Designing a minibinder against NusB

The target is transcription antitermination protein NusB: MTTENNKPPVKTANQRGAARLAAVQALYQMDIGGTGVLEVVAEYETHRLGQEIDGETYLKADASWFRSIVAGVVRDQTKIDPLIRQALQDDWSLARVDSTVRAILRAGTFELLERKDVPIAVIVTEYVEIAHAFFQEDEPKLVNAVLDRIAKQVRVPAVK

Our starting minibinder is: MRELTEEEKERLRGQAKRFVKYLRKKGLLKSKEIVRFFIRRKFFNEPVKFDFFWEEVLKLLEEE

Predicted complex (target, then binder):
Amino acid sequence: MTTENNKPPVKTANQRGAARLAAVQALYQMDIGGTGVLEVVAEYETHRLGQEIDGETYLKADASWFRSIVAGVVRDQTKIDPLIRQALQDDWSLARVDSTVRAILRAGTFELLERKDVPIAVIVTEYVEIAHAFFQEDEPKLVNAVLDRIAKQVRVPAVK
Amino acid sequence: MRELTEEEKERLRGQAKRFVKYLRKKGLLKSKEIVRFFIRRKFFNEPVKFDFFWEEVLKLLEEE
């Protein structure tokens, strides 16, 4: 058995950005159809087979980060979804927001809860940028407001 | 093929520029298959919009 992934971790915003986008789309596909996760994982991991040696290490790190977000959201959904519902306020239903917006909120909330080594501003900015890549209207503003409210609730509980 | 209005085409061209800018910023322009994968999810079940958007993205990639 070969242990090609023993190299020291080299992490960049680009590796995490790719994993975040892929995780959002996987969560979207899980929400609307049962086979999307396998397709997303298979296509994402298949592309590593044609990469350079350094590219292989880079893509493998992305795949691990991607799976961590998807699995974490699934595992912790009973904690994550109530936080989102509260931050959406009484005038909104989590079930009725756009499915891609819901996926972005779930992934972002997971990172706010579980990635305390990542600054709040980085997490919020990254997921708002994903929203901008998919939407042109109010959706990025909604994502920003909701994740900001959740961050204030789960990251710094005693400030105000 | 179903026709997009000129207004819809203008919106999709603007969206393509923003989407490519995002993908370039994140280092996701590694292969056409990866780019096409993400675009398919953007236009799930909207094949006319997907085809137009994909062609616009290809044009933007060649302008570099």
């Amino acid at each position: 058995m070969t242990t090609e992934n023993n190299k020291p971790p080299v992490k960049t915003a680009n590796q995490r950005g790719a994993a975040r986008l892929a995780a959002v789309q996987a969560l979207y596909q899980m929400d609307i159809g049962g086979t999307g996760v396998l397709e997303v994982v298979a296509e994402y991991e298949t592309h590593r087979l044609g990469q350079e040696i350094d590219g292989e290490t880079y893509l493998k790190a992305d795949a691990s980060w991607f799976r961590s977000i998807v699995a974490g959201v699934v595992r912790d959904q009973t904690k994550i979804d109530p936080l989102i519902r509260q931050a959406l306020q009484d005038d909104w239903s989590l079930a009725r927001v756009d499915s891609t917006v819901r996926a972005i909120l779930r992934a972002g909330t997971f990172e706010l809860l579980e990635r305390k080594d990542v600054p709040i501003a980085v997490i919020v900015t990254e997921y708002v940028e994903i929203a901008h890549a998919f939407f042109q209207e109010d959706e990025p503003k909604l994502v920003n407001a909701v994740l900001d409210r959740i961050a204030k609730q789960v990251r710094v509980p005693a400030v105000k | 093929m179903r026709e997009l209005t000129e207004e819809e085409k203008e919106r999709l061209r603007g969206q393509a520029k923003r989407f490519v800018k995002y993908l370039r910023k994140k280092g996701l322009l590694k292969s056409k298959e990866i780019v096409r994968f993400f675009i398919r999810r953007k236009f799930f079940n909207e094949p006319v919009k997907f085809d137009f958007f994909w062609e616009e993205v290809l044009k933007l990639l060649e302008e570099e």

Every structure and every change in binding here is a computed prediction, not a measurement.

Step 1. We begin with F37W+K42Q, both in the binder's second helix. F37 only grazes target E43, and K42 rests against target F134. The pair is expected to improve binding. W37 now lies against the target's A22, E43, Y44 and H47, while Q42 keeps the F134 contact. The larger ring probably covers surface that phenylalanine left open, though we cannot separate the swaps. This becomes the reference, the design we build on and compare with.

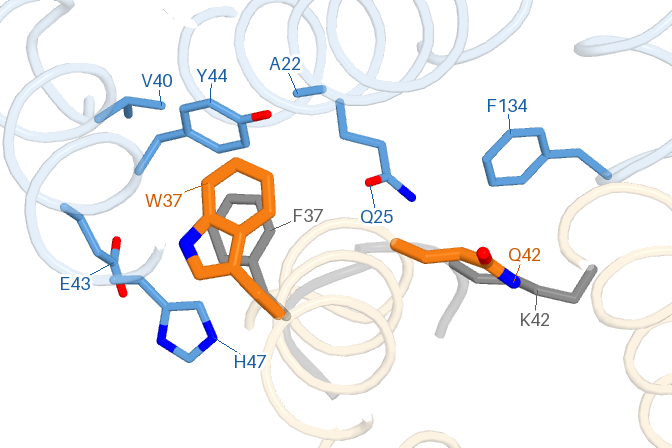
F37W+K42Q near target A22, Y44, H47 and F134, with old side chains gray, new ones orange and target residues blue. In every panel, a dashed line is a polar contact in that particular model; some don't hold up in repeat predictions, and the text doesn't count them.

Step 2. Next is W37Y+F38L+Q42Y. W37 and Q42 sit as we just saw, and F38 covers target L21, A22 and Q25, its backbone hydrogen bonding to Q25. Predicted binding worsens sharply. The variant cannot be placed reliably, so we have no new contacts to read. Shrinking neighbouring aromatic side chains may leave this patch underfilled. We keep the reference.

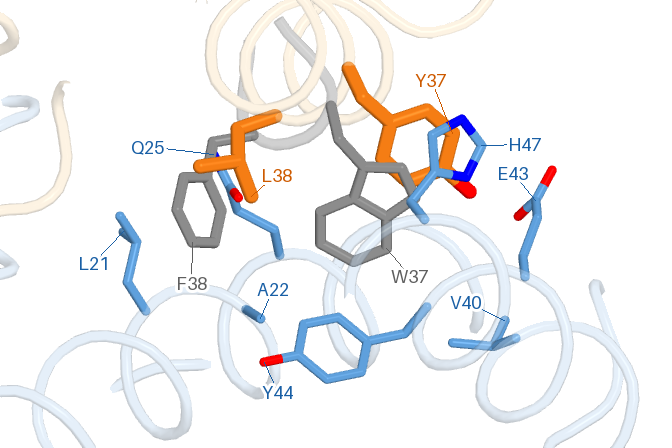
W37Y+F38L beside target L21, A22, Q25, Y44 and H47.

Step 3. F19Y+Y22E+L28I takes us to the first helix and the following loop. F19 brushes target L21, Q25, A133 and F134; Y22 lies on target E129, I130 and A133; L28 touches target A18. Relative to the reference, these swaps make the modelled interaction much weaker. No dependable pose emerges. One suspect is Y22E, which trades a ring for a negative charge beside the target's acidic E129. All three are dropped.

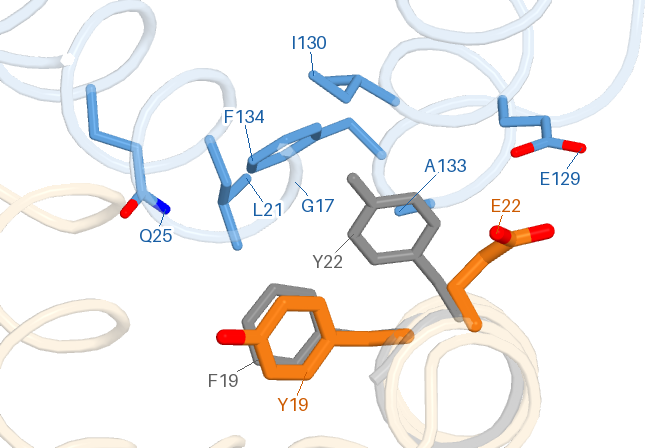
Y22E+F19Y overlaid on the reference pose, with target L21, E129, I130, A133 and F134.

Step 4. Now we try Q15P+L28I. Q15, in the first helix, meets target F134, and L28 meets target A18. Our model estimates that the pair greatly diminishes binding, and it leaves the binder's position uncertain. Proline lacks the backbone NH that a helix needs, so it may distort this one. L28I is never tested alone and could also contribute. The reference stays.

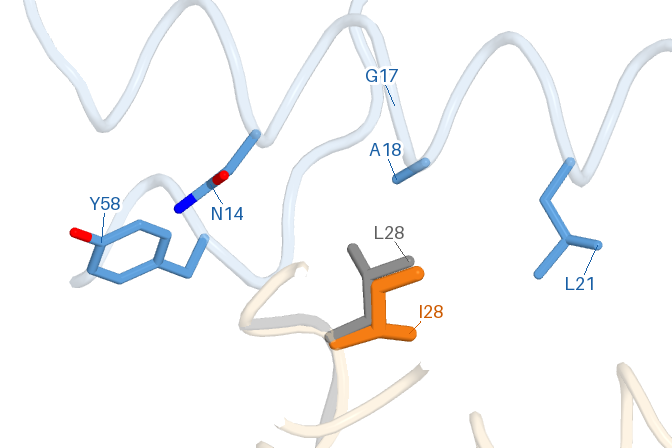
L28I among target N14, G17, A18 and L21.

Step 5. In Q42Y+F44Y, the old Q42 contacts target F134, and F44, in the loop after the second helix, leans on target Q29, I32 and G33. The variant is predicted to bind less tightly than the reference. Its pose is unresolved, so we can only guess that a bulky ring at 42 or an added hydroxyl at 44 fits poorly. We keep neither.

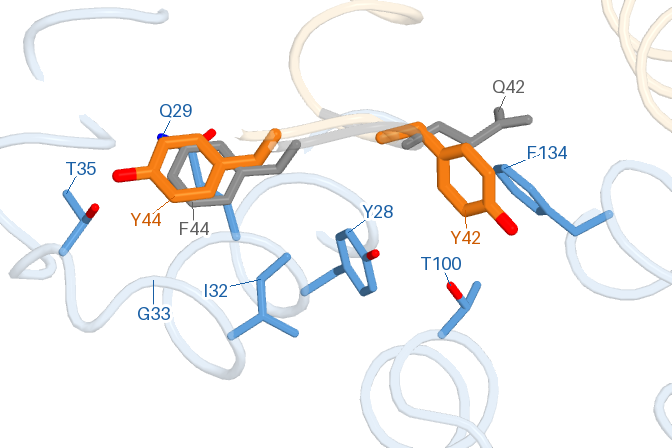
F44Y+Q42Y with target Q29, I32, G33 and F134.

Step 6. Consider Y22W+E33K+I34T. Y22 covers target E129, I130 and A133. In the second helix, E33 touches target Q51, and I34 skims target R48. Here the swaps raise predicted binding. W22 keeps the tyrosine's partners and also reaches target G17 and L21. K33 forms a salt bridge with target D54, and T34 hydrogen bonds to target H47 and Q51. Broader packing and better polar pairing could both help, apparently outweighing the loss of F38's packing against target Q25 and R41's hydrogen bond to target Q29. This is our new reference.

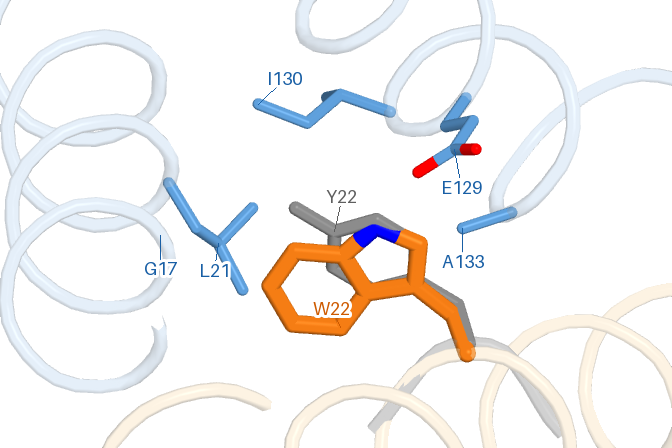
Y22W against target G17, L21, E129, I130 and A133.

Step 7. We turn to K30E+R41N+V48E. Loop residue K30 lightly touches target E56 and Y58. R41, in the second helix, lies against target Q25 and forms a salt bridge with target E43. V48, in the third helix, has no lasting target contact. The combination is expected to weaken binding considerably. E30 hydrogen bonds to the backbone of target L59, N41 shifts to target Y28, and E48 stays clear of the target. The salt bridge is gone, and W37 loses target A22, which may matter more than the new bonds. We discard the variant.

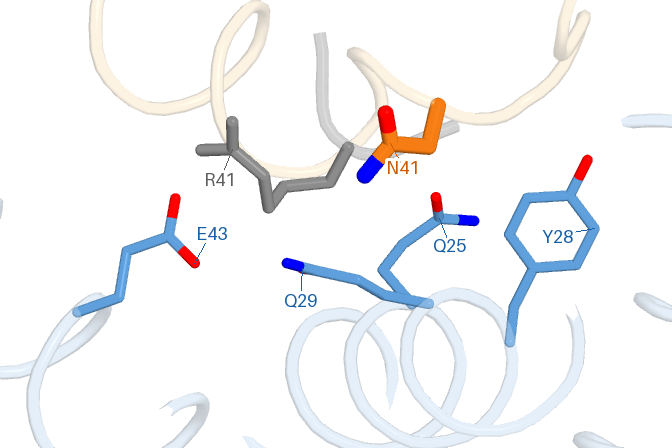
R41N with target Q25, Y28, Q29 and E43.

Step 8. Next comes K25H+K26Y+F44K. Both lysines, in the first helix, form salt bridges with target E129; K26 also pairs with target E126 and bonds through its backbone to target N14. F44 sits on target Q29, I32 and G33. Computed binding worsens steeply, with no trustworthy pose. The likely costs are removing positive charge from an acidic patch and putting it beside the target's nonpolar I32. The reference is unchanged.

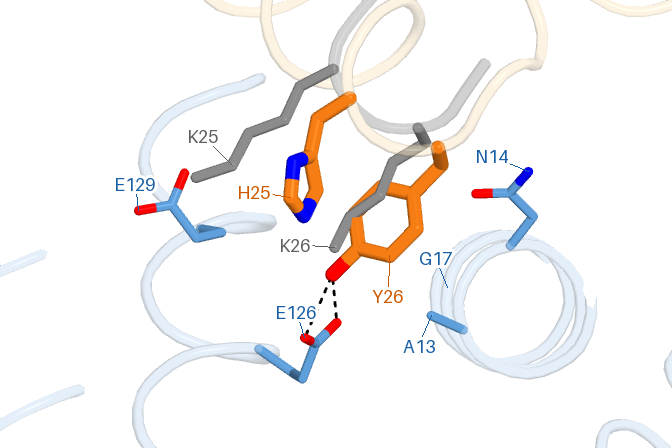
K26Y+K25H near target N14, E126 and E129.

Step 9. K30E+R41N+L60V again replaces the lysine near target E56 and the arginine on target Q25 and E43. L60, in the third helix, makes no regular contact with the target. Relative to the reference, the predicted interaction is far weaker. The complex is too uncertain for contacts to explain why, and we set these swaps aside.

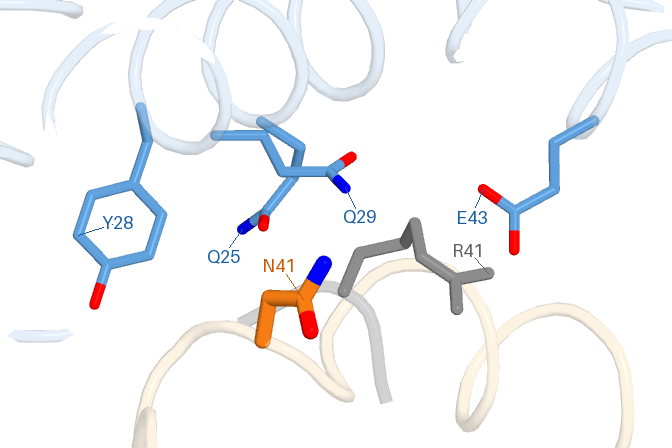
R41N beside target Q25, Y28, Q29 and E43.

Step 10. With Q15M+R41N, we change the glutamine on target F134 and the arginine on target Q25 and E43. Our model estimates that binding is greatly diminished. M15 still touches F134, while N41 settles against target Y28 and Q29, hydrogen bonding to the latter. W37 loses target A22, and F38 loses its backbone bond to target Q25. The second helix may be seated less well despite some new polar contacts. We stay with the reference.

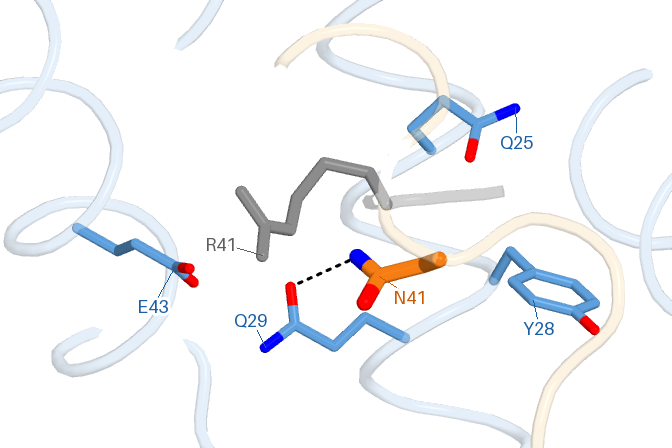
R41N and the surrounding target residues Q25, Y28, Q29 and E43.

Step 11. W22I+S31F+F44V changes three separate spots. W22 spans target G17, L21, E129, I130 and A133, loop residue S31 hydrogen bonds to target Q51 and E56, and F44 lies over target Q29, I32 and G33. The variant is predicted to bind far less tightly, and no clear pose is found. Smaller branched side chains probably cannot cover what the rings did, and phenylalanine cannot make serine's hydrogen bonds. Nothing carries forward.

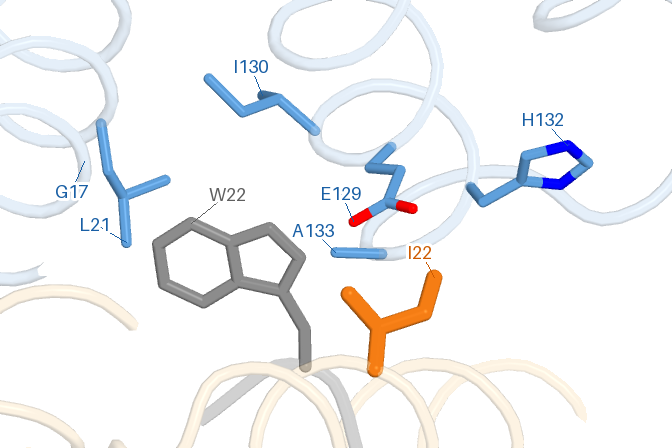
W22I facing target G17, L21, E129, I130 and A133.

Step 12. Now take K30E+R41N alone, with K30 again starting near target E56 and Y58, and R41 on target Q25 and E43. Here the pair lowers predicted binding substantially. E30 only brushes E56, an acid beside an acid, and N41 bonds to target Q29. Once more W37 loses target A22 and F38 its bond to target Q25. So the third swaps in steps 7 and 9 are not needed for a large drop. The reference stands.

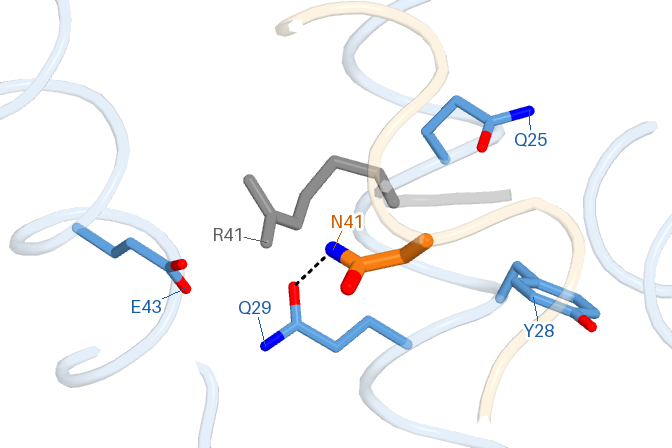
R41N shown with target Q25, Y28, Q29 and E43.

Step 13. We come to G14A+Q15M+R41N+F53V. Q15 touches target F134, and R41 engages target Q25 and E43. G14, in the first helix, and F53, in the third, have no persistent target contacts. This set is expected to improve binding. M15 stays on F134, now joined by F19. N41 lies against target Q25 and hydrogen bonds to it, while its backbone bonds to target Q29. Q42 also bonds to Q25. T34 loses its bond to target H47, but W37 keeps target A22 and F38 keeps its backbone bond.

Compare step 10: the only additions are G14A+F53V, and neither new residue contacts the target. Together or singly, they reverse the outcome. Alanine favors a helix more than glycine does, and valine may alter how the helices fit together, so the effect is plausibly on the binder's own shape. We adopt all four swaps as the reference.

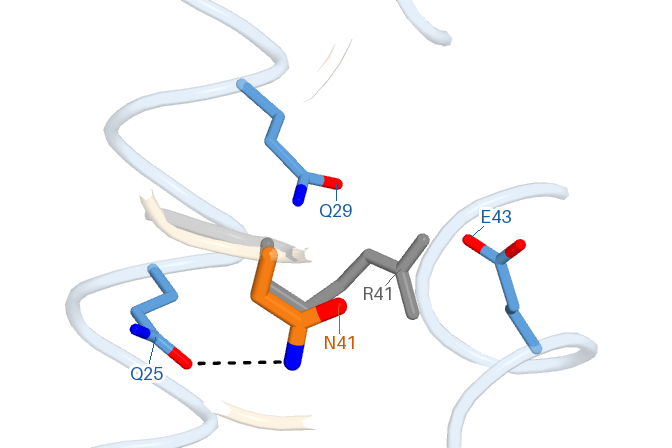
R41N next to target Q25, Q29 and E43.

Step 14. In M15E+K26Q, we replace the methionine on target F134 and the lysine paired with target E126 and E129. Modelled binding worsens markedly. E15 leaves F134 and only grazes target A133. Q26 hydrogen bonds to target N14 but makes no salt bridges, and R18 loses its bond to the backbone of target H132. The new bonds apparently cannot repay the lost packing and charge pairing. We keep the reference.

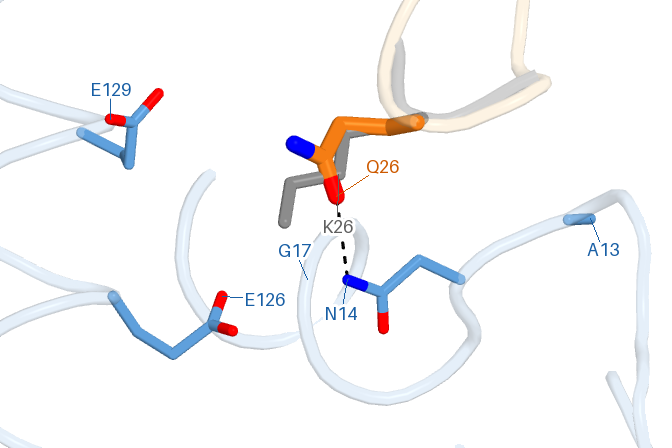
K26Q with target N14, E126 and E129.

Step 15. Next is M15H+R18L+K26A+F38V. M15 touches target F134, and K26 pairs with target E126 and E129. R18, in the first helix, hydrogen bonds to the target backbone at H132, F134 and F135. F38 covers target A18, L21 and A22. Relative to the reference, the predicted interaction is much weaker, and the binder has no well-defined placement. Hydrogen bonds, charge pairing and aromatic packing are probably all sacrificed, so we cannot single out a swap. None is kept.

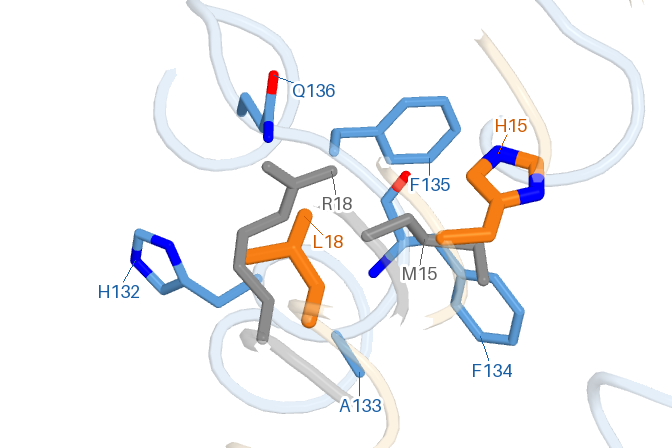
R18L+M15H beside target H132, A133, F134, F135 and Q136.

Step 16. With R18L+K30Y+F44L, we change the arginine bonded to the target backbone, the lysine skimming target E56, and the ring on target Y28, Q29 and I32. Our model estimates a large fall in binding. L18 touches target A133, F135 and Q136, but its side chain cannot hydrogen bond. L44 retains only Q29. Y30 gains bonds to the backbone of target N14 and A18, yet F19, W22 and L28 lose packing against target L21, I130 and A18, respectively. The losses seem to dominate, and the reference stays.

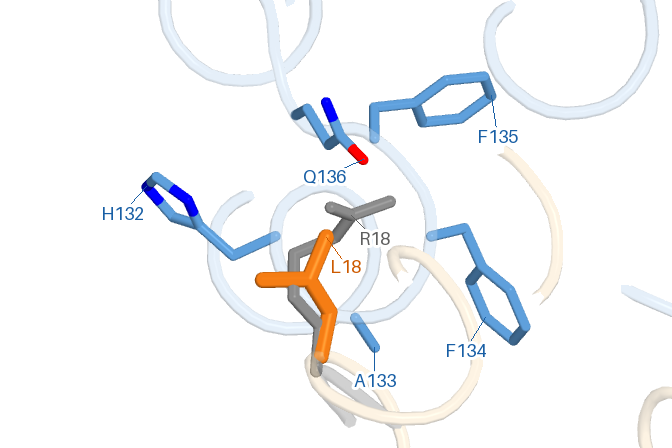
R18L near target H132, A133, F134, F135 and Q136.

Step 17. In L28S+N41D, the old L28 rests on target A18, and N41 hydrogen bonds to target Q25 and Q29. The variant is predicted to bind much less tightly than the reference, without a reliable pose. Serine probably gives up the nonpolar contact, while aspartate adds a charge and removes the side chain's hydrogen bond donor. We drop both.

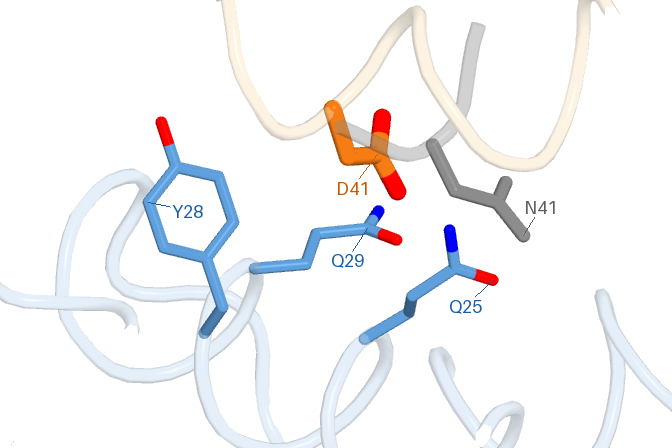
N41D among target Q25, Y28 and Q29.

The best design overall comes from step 13 and carries the swaps of steps 1, 6 and 13. It has a confidently modelled interface and is predicted to bind far better than the start.

Its sequence is: MRELTEEEKERLRAMAKRFVKWLRKKGLLKSKKTVRWFIRNQFFNEPVKFDFVWEEVLKLLEEE

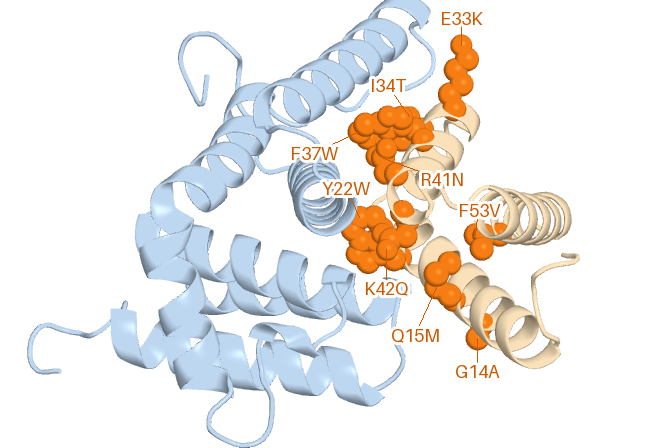
The whole final complex, with the target pale blue, the binder pale orange and side chains that differ from the start as orange spheres.

So what does NusB want? Every step changes several residues, so our lessons about single positions are inferences. The predictions favor large aromatic side chains at the centre: binder W22 across target G17, L21, I130 and A133, W37 against target A22, Y44 and H47, and F38 on target A18, L21 and A22. Around them, binder F44 covers target Y28, Q29 and I32, M15 and F19 meet target F134, and L28 rests on target A18.

On the polar side, they favor lysines at binder positions 25 and 26, facing the target's E126 and E129, and arginine at 18 to bond with the target backbone from H132 to F135. The neutral amides of binder N41 and Q42 suit target Q25, although N41 appears in an improved design only alongside G14A+F53V, away from the interface.

The predictions argue against shrinking the aromatic anchors, removing those positive charges, putting acids near target E129 or E56, and placing proline in the first helix. They also caution against judging a swap by its new hydrogen bonds without checking that the neighbouring contacts survive.